# Tuning a helical minibinder against a nuclear transport factor 2 family protein

Target, a nuclear transport factor 2 family protein from Rheinheimera: MISLNPTIASYWHAFNRHDTEALLSCFDPEAVLLYQNQIWVGCADIQRWQHQHQQQLQLVGAAEQAGQTLVQAKAGQQVWCYMFALQDGKISRLIVEPGVAA

Starting binder, 94 residues: MSESEIFKLLVLILDLIWDIRVFIRKHFPESEKYLKRIREILRMLRNFPDSSPEEKKEVIEKLKEIRSNVDSDIPHNEEIEELFDRLIEVIEKL

Predicted starting complex, target first:
């Protein structure tokens, strides 16, 4: 069983359900997302990003490192590492490392 | 420059911008004017690393302007000066 901060757990539930309103509520209004070397800024950008990346991801593991939560997630043969930084119970920064495909 | 090197520089840029935002929120009761301008910088960074030299220069000049405004509102502070200097340096590398 993977133990996650409630906000991060809510993120995964909303992401996998494609629930845009619930997903955006997990983020700080000025949150920043780095995905595939592209920066997304604020709720409008993150909404656009979510609409373009509607996948089902299975959580593989989680760890705390240097003040952030690292989560490994997979879809079939692809594994991604998500690095969450929180401020006041909201995601302020989310960095997704480039995935490795098999 | 490799995709991995670009990723590392973008992460560092976001870390530095984050630290600057934290500093501003901590030290300014009316922080929105600065946070709005930093959000503009972040939106310009959406074009990196594919930005032109002119776009990169514009980002650096806007950062220097923000730094100058912060210096006007707070006595010279080594912490925030270092954060801006490092951010500009990393942007120049990209």
């Amino acid at each position: 069983m993977i133990s996650l901060n409630p906000t991060i757990a809510s993120y995964w539930h909303a992401f996998n359900r494609h629930d845009t309103e619930a997903l955006l509520s997990c983020f700080d209004p000025e949150a920043v997302l780095l995905y595939q070397n592209q920066i997304w800024v604020g709720c409008a950008d993150i909404q656009r990003w979510q609409h373009q990346h509607q996948q089902q991801l299975q959580l593989v593991g989680a760890a705390e490192q240097a003040g952030q939560t690292l989560v490994q997630a997979k879809a079939g043969q692809q594994v991604w590492c998500y690095m969450f930084a929180l401020q006041d119970g909201k995601i302020s920064r989310l960095i997704v490392e480039p995935g490795v495909a098999a | 420059m490799s995709e991995s090197e670009i990723f590392k520089l973008l992460v560092l840029i976001l870390d530095l911008i984050w630290d600057i935002r934290v500093f501003i929120r901590k030290h300014f009761p009316e922080s929105e004017k600065y946070l709005k301008r930093i959000r503009e910088i972040l939106r310009m960074l959406r074009n990196f690393p594919d930005s032109s030299p002119e776009e990169k220069k514009e980002v650096i000049e806007k950062l220097k302007e923000i730094r100058s405004n912060v210096d006007s509102d707070i006595p010279h502070n080594e912490e925030i000066e270092e954060l801006f200097d490092r951010l500009i340096e990393v942007i120049e590398k990209l």

The target site consists mostly of strands, where hydrophobic Val32, Leu34, Ile39, Val41 and Ile95 lie alongside polar Asp28, Glu30, Asn37, Asp45, Gln87 and Arg93. The binder meets it with helices 1 and 2.

All structures and binding effects here come from computer models, not measurements. Each step mutates the current lead, initially the starting binder.

## Step 1: Asp15Glu + Val22Gly + Phe48His

Problem: What follows from lengthening an acid and altering two peripheral residues?

Solution: Predicted affinity is essentially unchanged, so the lead stays. Binder Asp15 forms a salt bridge with target Arg93, which Glu15 only grazes. Position 22 has no lasting target contact either way, and loop position 48 still just brushes target Asn37. That salt bridge appears dispensable.

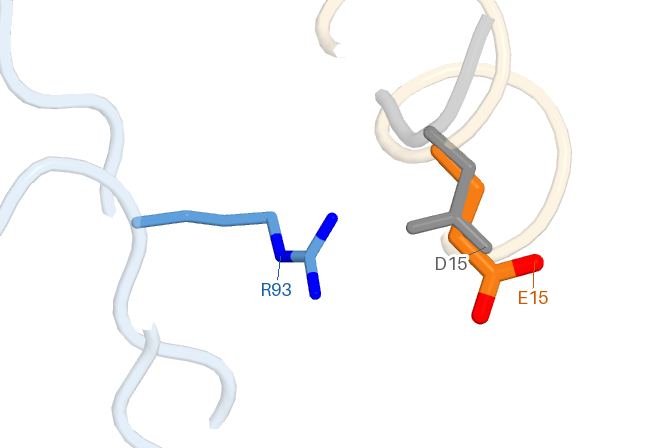
Asp15Glu beside target Arg93, with the old side chain gray, the new one orange and target residues blue. Dashes in these pictures mark polar contacts in a single prediction; a bond that most other predictions lack is treated as absent in the text.

## Step 2: Leu14Tyr + Asp15Trp + Trp18Asn

Problem: How does helix 1 respond to relocating its aromatic bulk?

Solution: The trio is predicted to destabilize the complex severely and is dropped. No reliable binding mode emerges. In the lead, Leu14 rests on target Val32 and Leu34, and Trp18 on target Gln87 and Ser92. Large rings at 14 and 15 may crowd the strands.

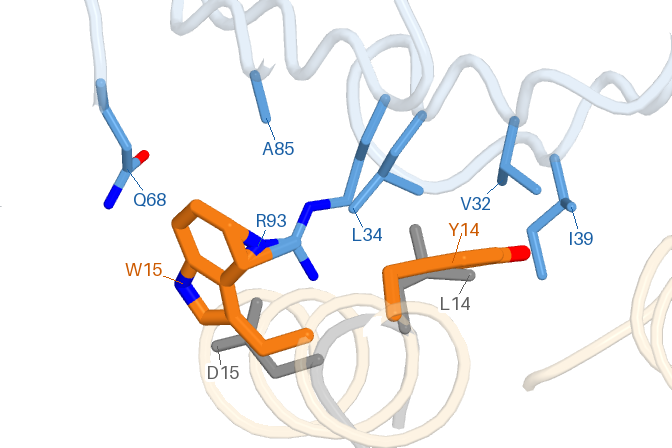
Leu14Tyr + Asp15Trp with target Val32, Leu34, Ile39 and Arg93.

## Step 3: Leu10Lys + Leu42Phe + Arg46Val

Problem: Can a charge move into helix 1 while helix 2 turns more hydrophobic?

Solution: Predicted affinity decreases sharply, with no trustworthy pose, and the lead stands. Binder Leu10 normally covers target Leu34 and Asn37, Leu42 meets target Val32 and Val41, and Arg46 pairs with target Asp45. Burying lysine against Leu34 is one plausible cost.

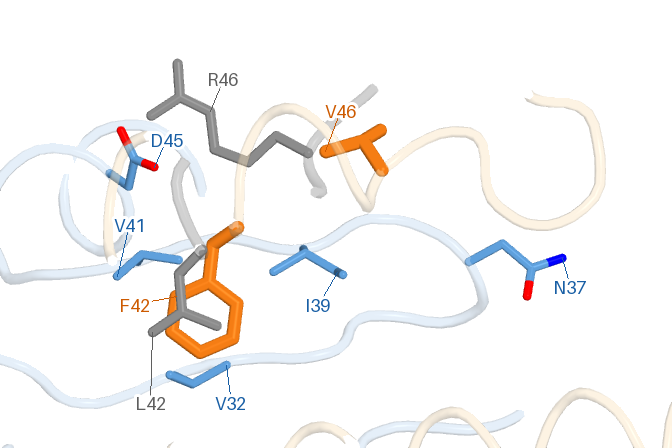
Arg46Val + Leu42Phe with target Val32, Ile39, Val41 and Asp45.

## Step 4: Asp15Glu + Arg25Lys + Arg43Asn

Problem: What do three polar substitutions do?

Solution: Predicted affinity holds roughly level, and the lead is retained. Binder Lys25 gives up arginine's salt bridge to target Glu30 and hydrogen bond to target Gln87. Glu15 and Asn43 touch the target only lightly. A new hydrogen bond from binder Arg46 to the target's Val41 backbone may compensate.

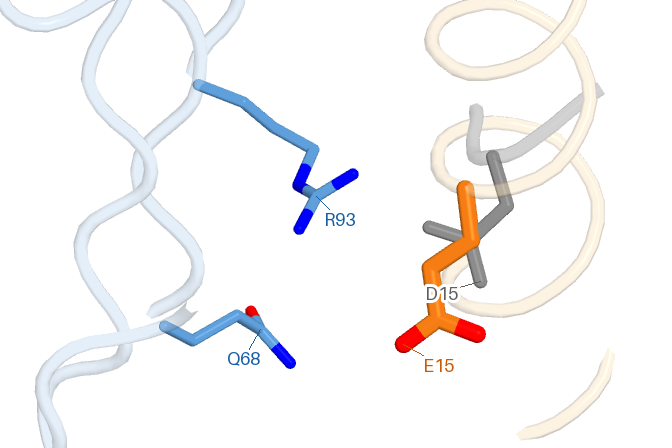
Asp15Glu with target Gln68 and Arg93.

## Step 5: Phe7Asp + Leu10Met + Arg25Glu

Problem: How do two new acids and a methionine fare on helix 1?

Solution: They are predicted to destabilize the complex greatly and are discarded. The binder finds no dependable placement. Its Phe7 ordinarily lies across target Leu34, Ile95 and Glu97. Aspartate would remove that hydrophobic cover, and binder Glu25 could repel target Glu30.

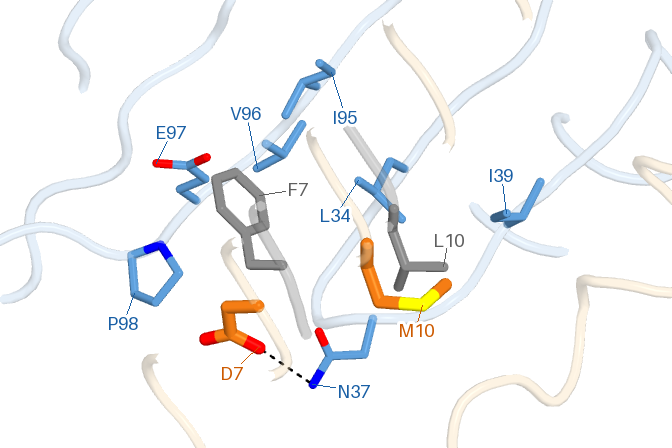
Phe7Asp + Leu10Met with target Leu34, Asn37, Ile95 and Glu97.

## Step 6: Phe7Ile + Arg25Glu + Pro49Leu

Problem: What if position 7 stays hydrophobic, alongside a charge reversal and a loop mutation?

Solution: Predicted affinity again decreases steeply, leaving the lead in place. The pose is uncertain. Isoleucine lacks the flat ring that spans target Leu34 and Ile95, but the recurring Arg25Glu could equally be responsible. Binder Pro49 only skims target Asn37 in the lead.

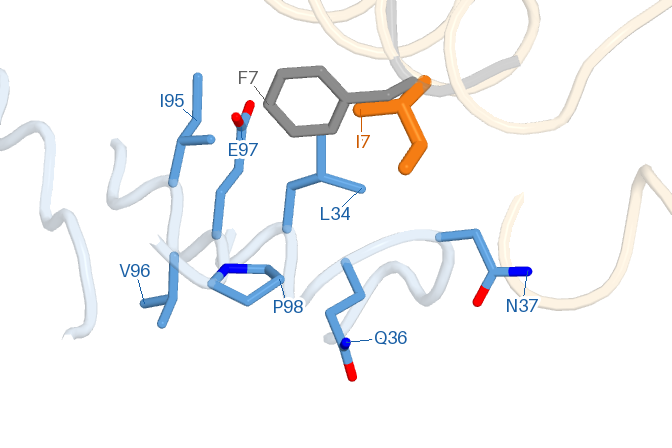
Phe7Ile with target Leu34, Ile95, Glu97 and Pro98.

## Step 7: Leu10Ile + Glu32Lys + Leu42Ile

Problem: What comes of two leucine isomer swaps and a charge reversal?

Solution: A large decrease in predicted affinity rules this variant out. Binder Lys32 removes a like-charge pairing with target Glu30, and Ile42 keeps leucine's partners. However, binder Ile10, Glu3 and Ile6 all lose hold of target Asn37. Branching near the backbone at position 10 may unsettle this end of helix 1.

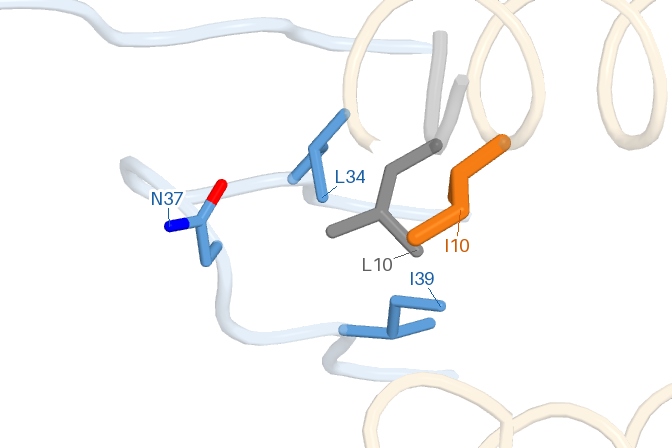
Leu10Ile with target Leu34, Asn37 and Ile39.

## Step 8: Leu14Phe + Asp15Pro + Arg46Ser

Problem: How does the binder take a ring, a proline and a shorter residue 46?

Solution: The set is predicted to destabilize the complex heavily and is not kept. No convincing pose forms. Proline may disrupt the middle of helix 1, just where Phe14 must fit against target Val32 and Leu34. Serine also cannot form a salt bridge with target Asp45.

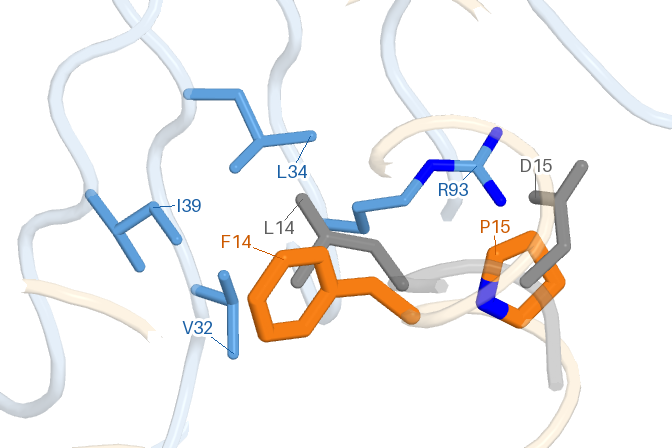
Leu14Phe + Asp15Pro with target Val32, Leu34, Ile39 and Arg93.

## Step 9: Phe7Met + Arg21Tyr + Arg46Tyr

Problem: Can tyrosines replace two arginines while methionine replaces Phe7?

Solution: Predicted affinity decreases drastically, so nothing carries forward. The model gives no clear arrangement. Binder Arg21 ordinarily bridges to target Asp28 and Glu30, which neutral tyrosine cannot do. Losing the Phe7 ring may add to the cost.

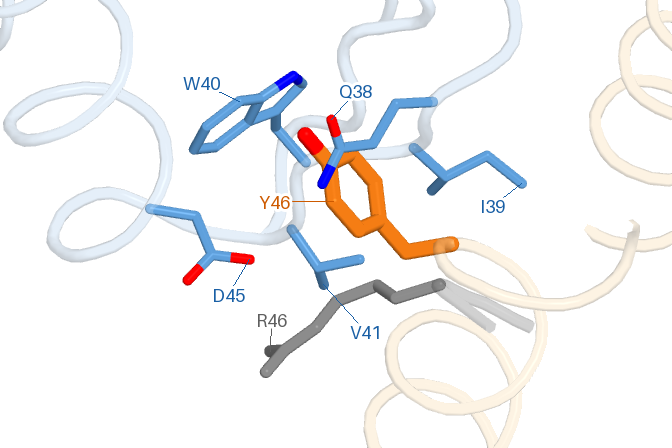
Arg46Tyr with target Ile39, Val41 and Asp45.

## Step 10: Asp15Glu + Trp18Thr + Arg46Lys

Problem: What happens when Trp18 shrinks and two charged residues change length?

Solution: This combination is predicted to stabilize the complex and becomes the current lead. Binder Thr18 trades tryptophan's packing for a hydrogen bond to target Arg93. Lys46 keeps the salt bridge to target Asp45 and contacts target Ile39 as well as Val41. Asp15Glu appeared in two neutral steps, so the other mutations likely matter more.

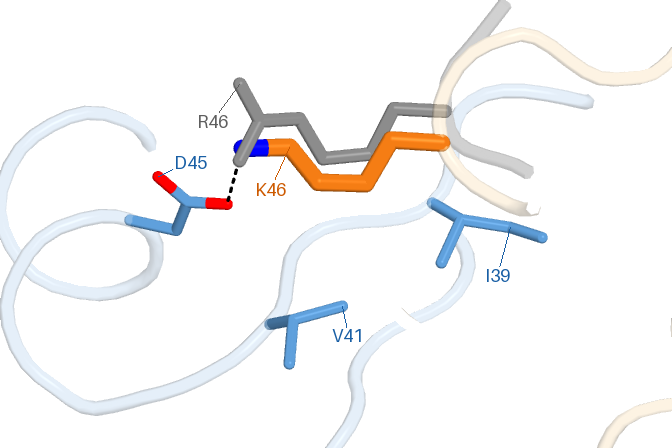
Arg46Lys with target Ile39, Val41 and Asp45.

## Step 11: Phe7Met + Leu14Tyr + Leu42His

Problem: Can three hydrophobic contact residues be exchanged together?

Solution: Predicted affinity decreases markedly, and the step 10 lead remains. No credible pose is found. Binder Leu14, now touching target Val32, Leu34 and Ile39, gives way to a larger, more polar ring. His42 likewise brings polarity toward the target's valines, and the Phe7 ring is gone.

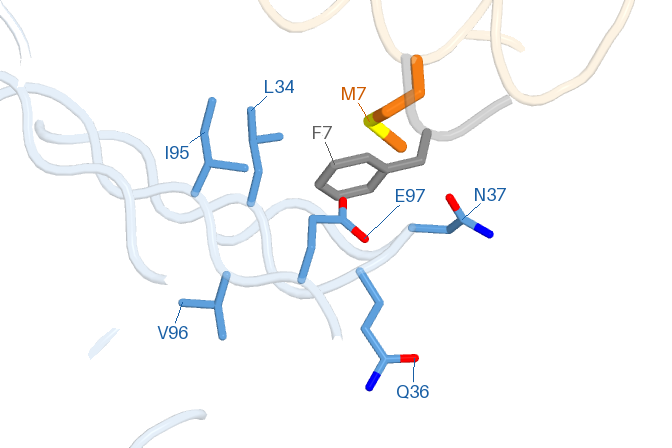
Phe7Met with target Leu34, Ile95 and Glu97.

## Step 12: Val22Gly + Arg43Tyr + Lys46Pro

Problem: What do glycine, tyrosine and proline do at these helical positions?

Solution: Predicted affinity increases, and all three mutations enter the current lead. Binder Tyr43 settles on target Val41, where arginine had no lasting contact. Pro46 stays against target Ile39 and Val41, shedding both the attraction to target Asp45 and the like charge near target Arg48. Gly22 only brushes target Gln87. Elsewhere, binder Phe7 gains target Pro98, while Leu42 leaves the target's valines. New packing may outweigh these losses, though no mutation is isolated.

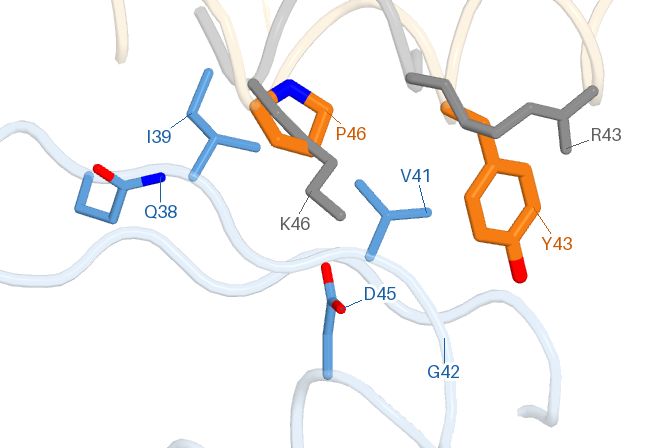
Lys46Pro + Arg43Tyr with target Ile39, Val41 and Asp45.

## Step 13: Glu3Tyr + Val11Ile + Glu15Ser

Problem: How does helix 1 fare with two fewer acids and a larger residue 11?

Solution: The result is predicted to destabilize the complex strongly and is set aside. Binder Tyr3 leans on target Asn37 without Glu3's backbone hydrogen bond. Ile11 still meets target Ile95, Ser15 scarcely reaches target Arg93, and Phe7 loses target Pro98. These modest shifts do not fully explain the drop.

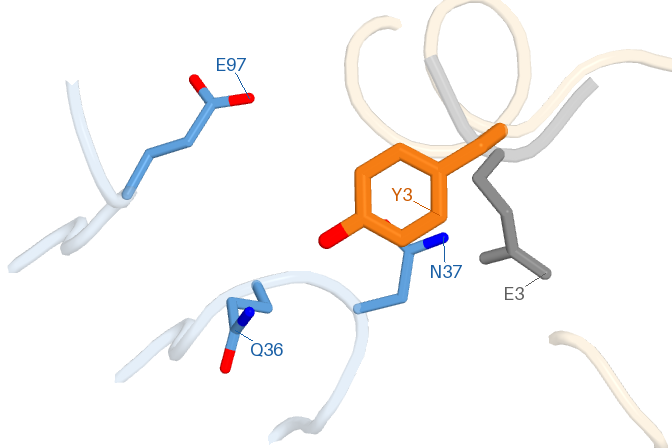
Glu3Tyr with target Gln36, Asn37 and Glu97.

## Step 14: Phe7Tyr + Leu14Phe + Arg39Lys

Problem: What follows from enlarging residues 7 and 14 and shortening Arg39?

Solution: Predicted affinity decreases substantially, and the lead is unchanged. The binder shifts. Its Phe14 touches more of the strands, but Tyr7 leaves target Leu34 and Ile95 to hydrogen-bond with target Gln36 and Glu97. Binder Lys39 loses the salt bridge to target Glu30, and Glu3 and Leu10 lose their contacts. The new interactions apparently cannot repay the displacement.

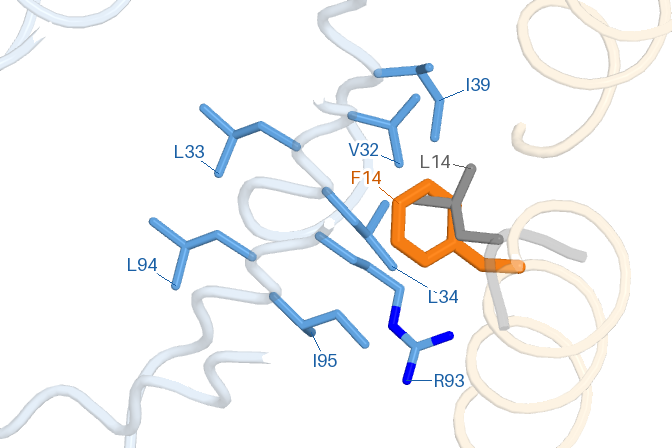
Leu14Phe with target Val32, Leu34, Ile39, Arg93 and Ile95.

## Step 15: Phe7Leu + Thr18Glu + Leu45Ile

Problem: How does an added acid combine with two hydrophobic swaps?

Solution: Together they are predicted to destabilize the complex considerably and are rejected. The pose moves, and binder Glu15 and Glu18 both form salt bridges with target Arg93. Yet Leu7 retains only target Glu97, Ile45 leaves target Ile39, and binder Glu3 and Leu10 detach. Charge pairing seems a poor substitute for this packing.

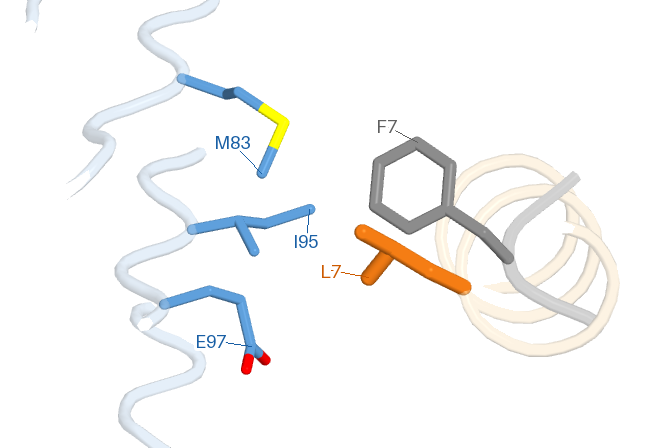
Phe7Leu with target Met83, Ile95 and Glu97.

## Step 16: Val11Ile + Leu14Trp + Arg25Asn

Problem: What do extra hydrophobic bulk and a neutral residue 25 produce?

Solution: Predicted affinity decreases sharply, with no reliable pose, so the variant is dropped. Tryptophan may overfill Leu14's place on target Val32, Leu34 and Ile39. Asparagine also cannot keep binder Arg25's salt bridge, which in this lead goes to target Asp28.

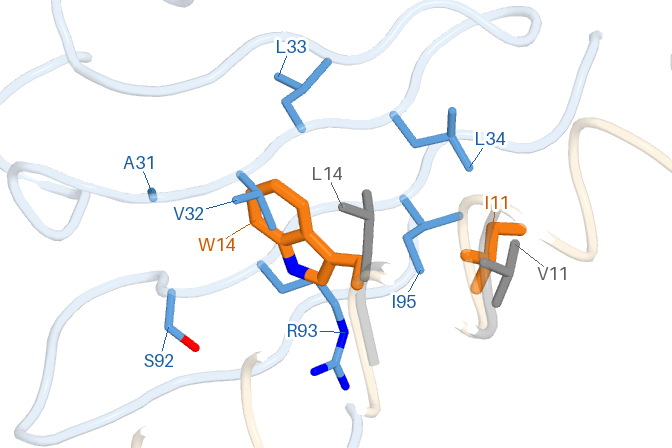
Leu14Trp + Val11Ile with target Val32, Leu34, Arg93 and Ile95.

## The final design

The step 12 design is the best overall, carrying Asp15Glu + Trp18Thr + Val22Gly + Arg43Tyr + Arg46Pro. Its interface is modelled with confidence, and its predicted affinity is far above the start's.

Final sequence: MSESEIFKLLVLILELITDIRGFIRKHFPESEKYLKRIREILYMLPNFPDSSPEEKKEVIEKLKEIRSNVDSDIPHNEEIEELFDRLIEVIEKL

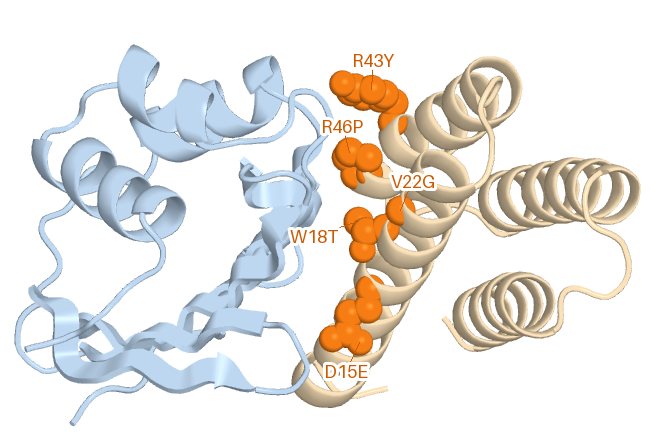
The final complex, with the target pale blue, the binder pale orange and side chains that differ from the start as orange spheres.

## What this target wants

The predictions favor a closely fitted hydrophobic face on helix 1: binder Phe7, Leu10, Val11 and Leu14 over target Val32, Leu34, Ile39 and Ile95. Every variant altering one of these fares far worse, though always with other mutations present.

Around that face, they favor basic residues at binder positions 21, 25 and 39 near target Asp28 and Glu30, and Glu15 and the small, polar Thr18 by target Arg93. Binder Glu3 supplies a backbone hydrogen bond to target Asn37. On helix 2, Tyr43, Leu45 and Pro46 cover target Ile39 and Val41, with no need for a salt bridge to target Asp45.

The predictions argue against aromatic rings at binder position 14, replacing Phe7 or Leu10, an acid at 25, and adding polar contacts at the expense of hydrophobic fit.